# Tuning a minibinder against Cmr5, side chain by side chain

The target was Cmr5, a bacterial protein associated with type III-B CRISPR systems. Its binding site was mostly helical and brought together two separate stretches of the chain.

Target sequence: MTAQTREQQRALDVYARVRTARDKGKALCAEYKPRVNGLGAAVLRDGLAAALAFLEREVKSNAAAQHLLEDLTWCLERARLPGLSEPSLKRLGLPGAVRALGLNEYMLATRESLRLLVWFRRAVQATFPLEEREHA

Starting minibinder, 64 residues: SDNMSVPEAIKEIRKQVMELLGIKSFEEANRIAHQSINYLALNMPDGVSIEDAIYEVWAERLAQ

A model of the two together, with the target as the first chain:
Amino acid sequence: MTAQTREQQRALDVYARVRTARDKGKALCAEYKPRVNGLGAAVLRDGLAAALAFLEREVKSNAAAQHLLEDLTWCLERARLPGLSEPSLKRLGLPGAVRALGLNEYMLATRESLRLLVWFRRAVQATFPLEEREHA
Amino acid sequence: SDNMSVPEAIKEIRKQVMELLGIKSFEEANRIAHQSINYLALNMPDGVSIEDAIYEVWAERLAQ
Repeated sequence: MTAQTREQQRALDVYARVRTARDKGKALCAEYKPRVNGLGAAVLRDGLAAALAFLEREVKSNAAAQHLLEDLTWCLERARLPGLSEPSLKRLGLPGAVRALGLNEYMLATRESLRLLVWFRRAVQATFPLEEREHA
Repeated sequence: SDNMSVPEAIKEIRKQVMELLGIKSFEEANRIAHQSINYLALNMPDGVSIEDAIYEVWAERLAQ
């Protein structure tokens, strides 16, 4: 058993994934950061299941959406939540696995996702290149 | 106690949102229902009732 707190473990897991995304290049960073921010807002506004469904729609056409979905999936599997085991995540994907949860499991997944997304926001802010607004 | 499915829970909570707040829009009531579950999740295990969560979410929306 590690001596690290759960919060420290969340941070380490998230920074590891975000650094991999950063290393894929500046173009992916430009697409990944707004999707991190947007995903957190969508969970708060619409709930976890709907937020993941919106992200899922983009994964075929957007490498950053795919990367973010994979990164969050990896972090949630490591959180060892009931109903989000590796077999379920492999079989259904994260959006499908979340849709299959009972209410208590869903609430735990929601809380963990929000906690992770705080770290995702911090990590992209800390490690991604500074940007002019991208033609906004 | 029993672990209700998320769709069943949303349906029941949405009904309560419509009754308690007088909201007729399905889409709006559905959004408040999901936000109420978020509130419950963030306040586990503090014993917050669904009715309290609904009113807290509604108060936050009015303040925006």

One stretch of the target, Val43 to Gly47, offered backbone groups and the charged pair Arg45 and Asp46. The other offered a largely hydrophobic surface including Leu103, Tyr106, Met107 and Leu114. The binder's second helix lay across both.

Each variant was built on the best design so far, called the parent, and compared with it. All structures and outcomes were computed predictions, and none was tested experimentally.

## 1. N3H and N38L

Together, N3H and N38L sharply decreased predicted affinity. In the parent, Asn3 in the N-terminal loop hydrogen-bonded to the backbone of target Leu103 and Asn104, and Asn38 in helix 2 to that of target Val43 and Leu44. A leucine side chain cannot form such bonds, and histidine has a different geometry. The variant could not be placed reliably on the target, and either replacement may have been responsible.

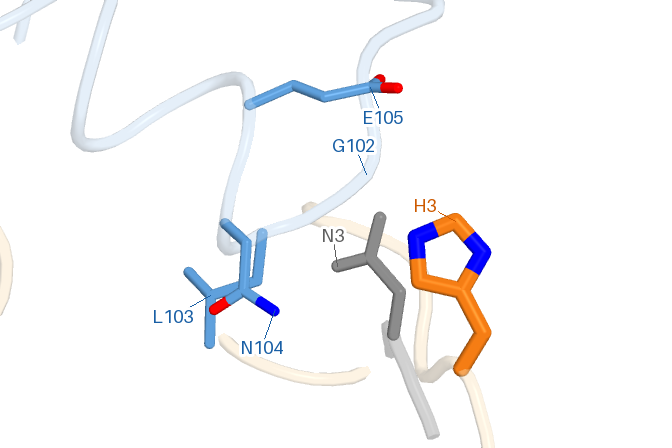
N3H overlaid on the parent's pose, with the old side chain in gray, the new one in orange and target Gly102 to Glu105 in blue. Only one of the repeated predictions is pictured each time, with dashes for its possible hydrogen bonds; a bond that most other predictions lack is treated as absent in the text.

## 2. N3L

The N3L variant came out behind in the prediction. Binder Asn3 had rested against target Gly102 and Asn104 while making its backbone hydrogen bonds, whereas Leu3 found no lasting contact. Since the two side chains are similar in size, the missing amide probably mattered most.

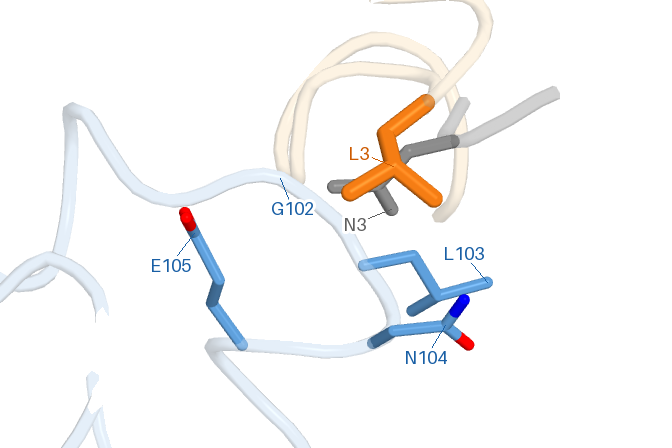
N3L beside target Gly102, Leu103, Asn104 and Glu105.

## 3. L40P

With L40P, the design was expected to be a much weaker binder. The parent's Leu40 only grazed target Met107, yet the variant had no dependable binding arrangement. Proline lacks the backbone NH that a helix relies on, so it may have distorted helix 2, which supplied most of the interface.

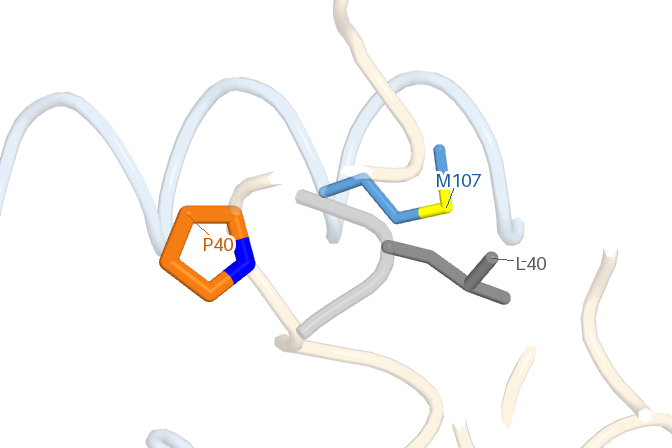
L40P overlaid on the parent's pose, near target Met107.

## 4. R31D

The replacement R31D was computed to be unfavorable. Binder Arg31, in helix 2, had lain against target Arg45 and formed a salt bridge with target Asp46. Asp31 kept neither contact, and binder Gln35 also lost its hydrogen bond to the backbone of target Arg45. A short, negative side chain was probably a poor partner for the target's aspartate.

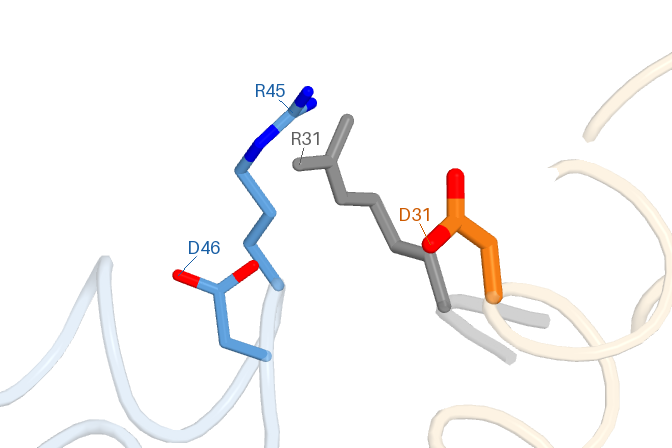
R31D with target Arg45 and Asp46.

## 5. M44L

Predicted affinity increased with M44L, and this variant became the parent. In the loop after helix 2, binder Leu44 retained methionine's contacts with target Met107 and Leu108, while its backbone gained a hydrogen bond to target Arg111. Elsewhere, binder Asn3 picked up a hydrogen bond to target Glu105. Leucine is hydrophobic like methionine but less flexible, which may have helped settle the loop.

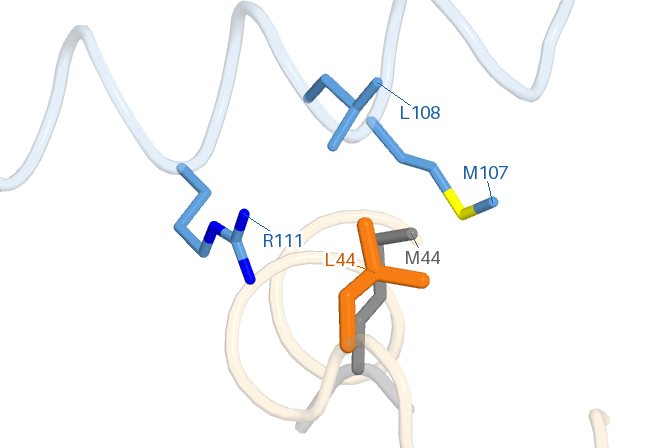
M44L with target Met107, Leu108 and Arg111.

## 6. L40R

L40R came out far behind in the prediction. In the new parent, Leu40 sat against target Met107, whereas Arg40 merely brushed target Leu103 and Met107. Binder Leu44 gained packing against target Arg111, but both hydrogen bonds acquired with M44L disappeared. A charged group likely fitted badly beside this nonpolar patch.

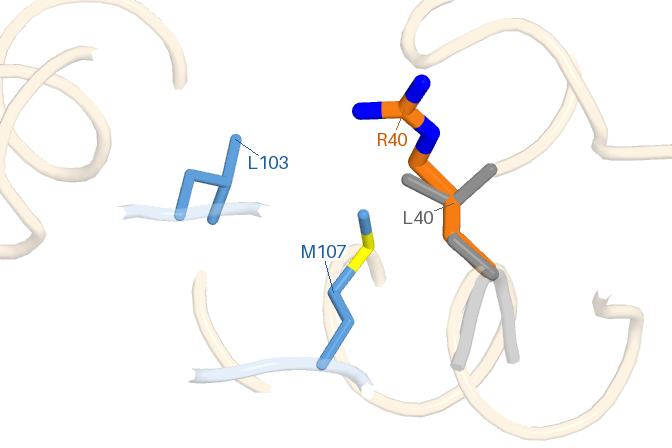
L40R near target Leu103 and Met107.

## 7. I37Y

I37Y was computed to be strongly unfavorable. Binder Ile37, in helix 2, had nestled against target Leu103 and Tyr106, and with tyrosine there the prediction gave no trustworthy complex. The larger ring and its hydroxyl may have had no room in the middle of the interface.

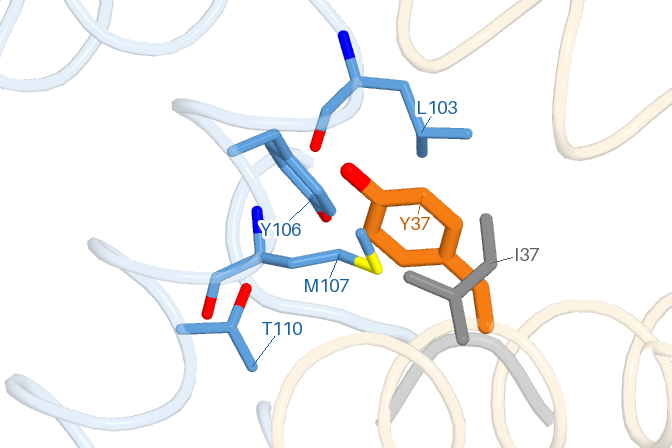
I37Y overlaid on the parent's pose, among target Leu103, Tyr106, Met107 and Thr110.

## 8. D2G and I10V

The variant combining D2G and I10V was expected to be a stronger binder, and both replacements were carried forward. Neither binder position, 2 in the N-terminal loop or 10 in helix 1, touched the target consistently before or after, so contacts did not explain the gain. Glycine removed a charge and valine trimmed a side chain, but their effects could not be separated.

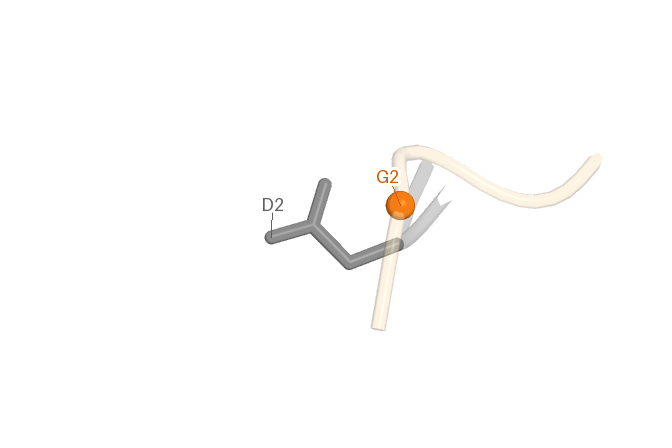
D2G, with no target residue close enough to be drawn.

## 9. N3T and L40A

Predicted affinity decreased steeply when N3T was paired with L40A. Binder Thr3 kept none of asparagine's contacts with target Gly102 to Asn104, and Ala40 hardly reached target Met107. The hydrogen bond from binder Gln35 to the backbone of target Arg45 also went. Both new side chains may have been too short, although their shares of the loss remained unknown.

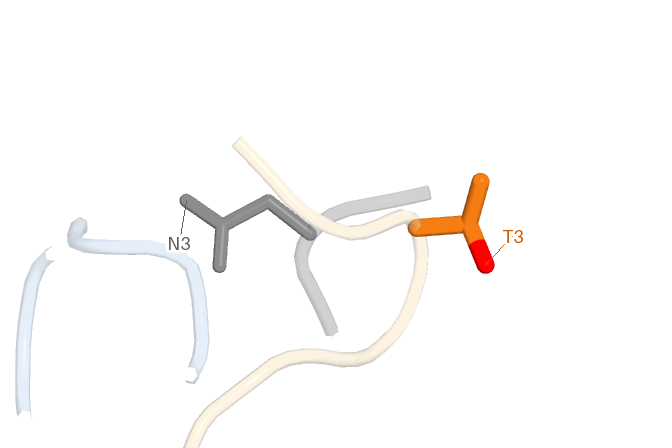
N3T with the parent overlaid on the variant's pose and no target residue near enough to show.

## 10. V6I

V6I left predicted affinity about the same, and the parent was retained. Binder Val6, in helix 1, leaned on target Tyr106. Isoleucine's extra carbon preserved that contact and added one with target Arg99, without evident benefit.

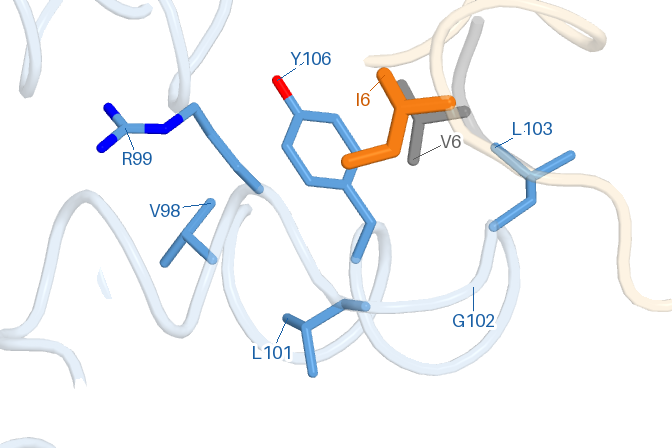
V6I with nearby target residues, including Arg99 and Tyr106.

## 11. A9D and L42F

A9D with L42F gave what was expected to be a far weaker binder. In the parent, Ala9 in helix 1 met target Leu103, and Leu42 in helix 2 met target Leu114. No reliable placement emerged for the variant. A charge beside a leucine could have caused this, as could a bulky ring where a smaller side chain had fitted, but neither replacement was tried alone.

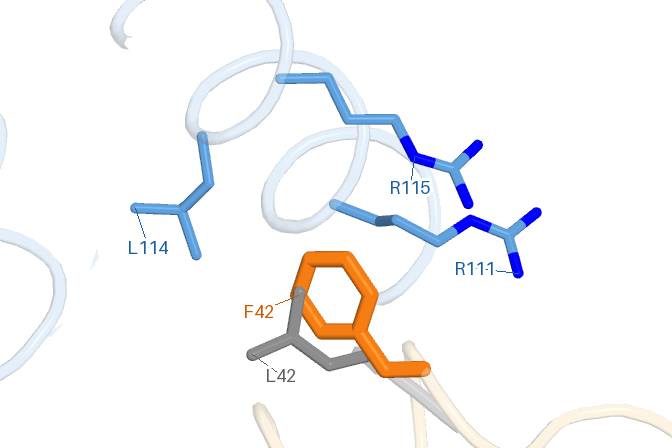
L42F near target Arg111, Leu114 and Arg115.

## 12. V6W

V6W came out roughly level with the parent in the prediction and was not kept. Besides target Tyr106, binder Trp6 reached target Ala49, Arg99, Leu101 and Leu103, and hydrogen-bonded to the backbone of target Val98 and Arg99. The position apparently had room for a large ring, but more contacts did not translate into higher predicted affinity.

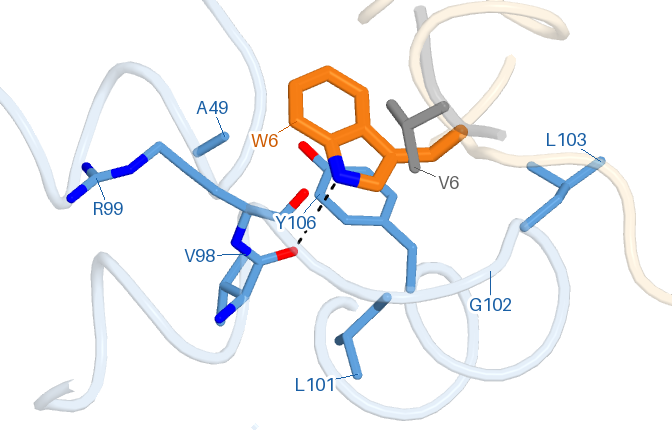
V6W among target Ala49, Val98, Arg99, Leu101, Leu103 and Tyr106.

## 13. Y55R

Y55R was computed to be favorable and joined the parent. Neither tyrosine nor arginine at this position in binder helix 3 had a persistent target contact, leaving the gain unexplained by the interface. An indirect effect on the binder's fold or overall charge was possible.

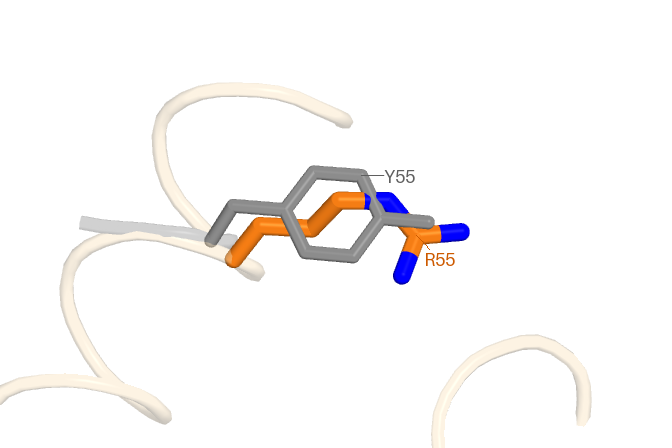
Y55R, with no target residue close enough to appear.

## 14. H34N

Predicted affinity was essentially unchanged by H34N, so histidine stayed. Binder His34, in helix 2, touched target Asp46 and Gly47, while the smaller Asn34 touched only Asp46. The glycine contact thus appeared to contribute little.

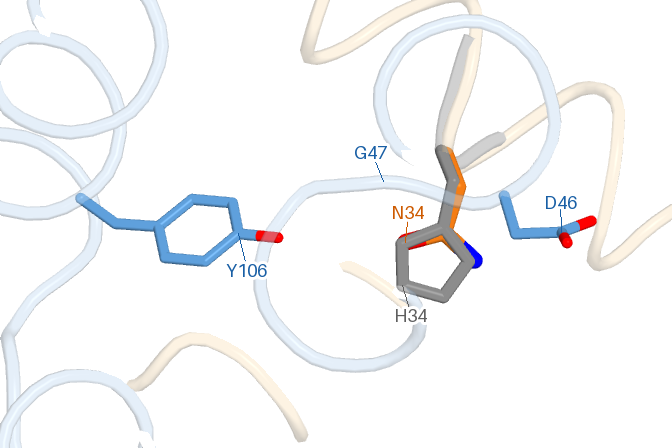
H34N with target Asp46, Gly47 and Tyr106.

## 15. I13Y

The I13Y variant fell far behind in the prediction. Binder Ile13, in helix 1, had no regular target contact. Tyr13 reached target Leu103, but the binder shifted, bringing its Pro7 against target Ala49 and its Ile50 against target Leu103 and Asn104. Meanwhile, binder Met4 lost its backbone hydrogen bond with target Leu103, and binder Val6 and Arg31 lost their packing against target Tyr106 and Arg45, respectively. The ring seemed to have levered the binder out of a better arrangement.

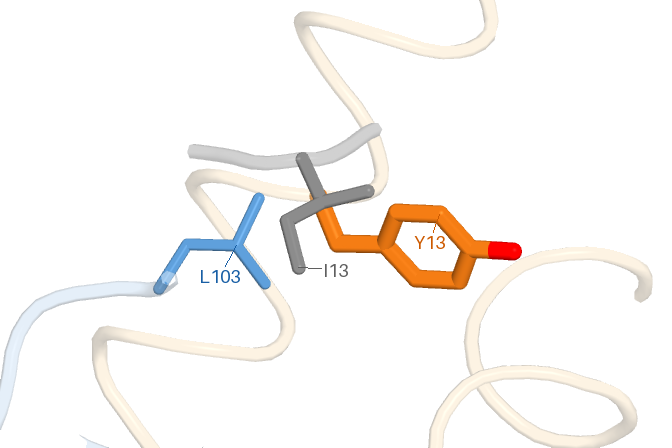
I13Y near target Leu103, with the parent overlaid on the variant's pose.

## 16. V6I

Tried on the parent that now carried Y55R, V6I was computed to be about neutral and was not adopted. As before, binder Ile6 contacted target Arg99 as well as Tyr106, reinforcing the impression that this position tolerated extra bulk without rewarding it.

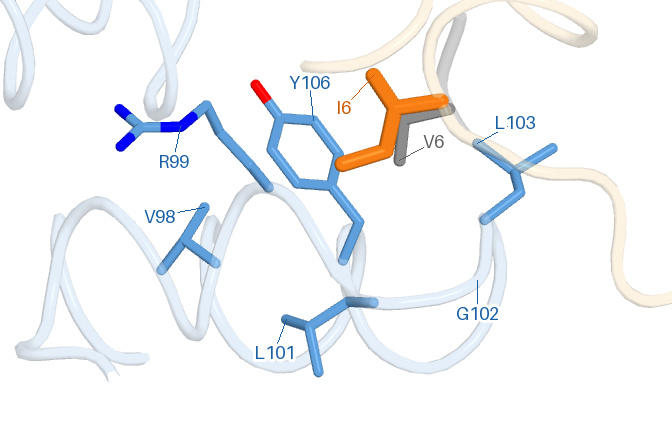
V6I beside target Arg99, Leu103 and Tyr106.

## 17. L44E

L44E decreased predicted affinity. Binder Leu44 had packed against target Met107 and Leu108, with a backbone hydrogen bond to target Arg111, whereas Glu44 only skimmed Met107. Binder Arg31 also ended up close to the like charge of target Arg45. Despite the nearby target Arg111, position 44 seemed better served by a hydrophobic side chain than by an acid.

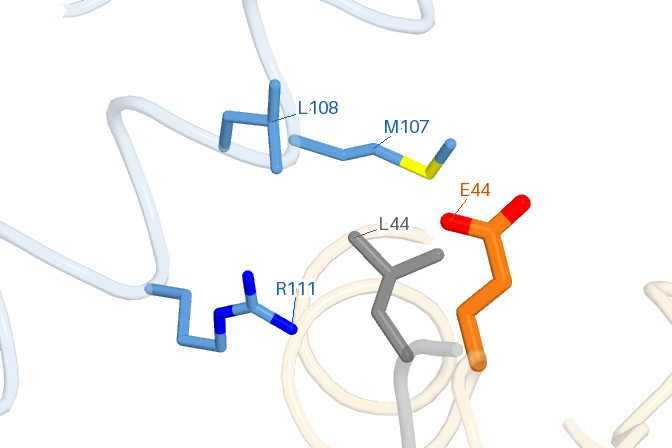
L44E with target Met107, Leu108 and Arg111.

## The final design and what Cmr5 wants from a binder

The best design was variant 13, which carried D2G, I10V, M44L and Y55R. It was expected to be a much stronger binder than the starting design, and its interface was predicted with confidence. Of its four replacements, only M44L made steady contact with the target.

Final sequence: SGNMSVPEAVKEIRKQVMELLGIKSFEEANRIAHQSINYLALNLPDGVSIEDAIREVWAERLAQ

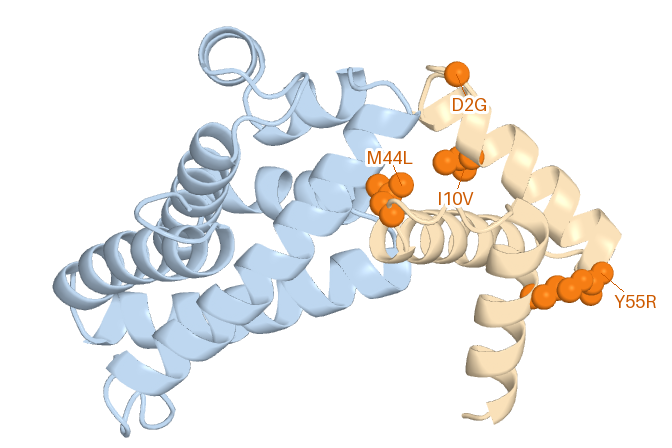
The whole final complex, with the target in pale blue, the binder in pale orange and side chains that differ from the start as orange spheres.

The predictions favored a binder with nonpolar side chains of modest size facing the target's hydrophobic stretch. Binder Ala9 and Ile37 covered target Leu103, with Ile37 also meeting target Tyr106. Binder Leu40 and Ala41 covered target Met107, and binder Leu42 met target Leu114. At binder position 44, leucine did better than methionine or glutamate, lying against target Met107 and Leu108 while its backbone bonded to target Arg111.

The favored designs also kept a set of polar contacts. Binder Arg31 paired with target Asp46, binder Gln35 and Asn38 bonded to the target backbone from Val43 to Arg45, and the backbone of binder Met4 bonded to that of target Leu103. Asparagine was preferred to leucine at binder position 3, although it was not among the final design's contacts. Binder positions 6 and 34 tolerated the replacements tried.

The predictions argued against acids at binder positions 31 and 44, proline or arginine at 40, and tyrosine at 13 or 37. N3H with N38L, N3T with L40A, and A9D with L42F were strongly disfavored too, but were assessed only as pairs.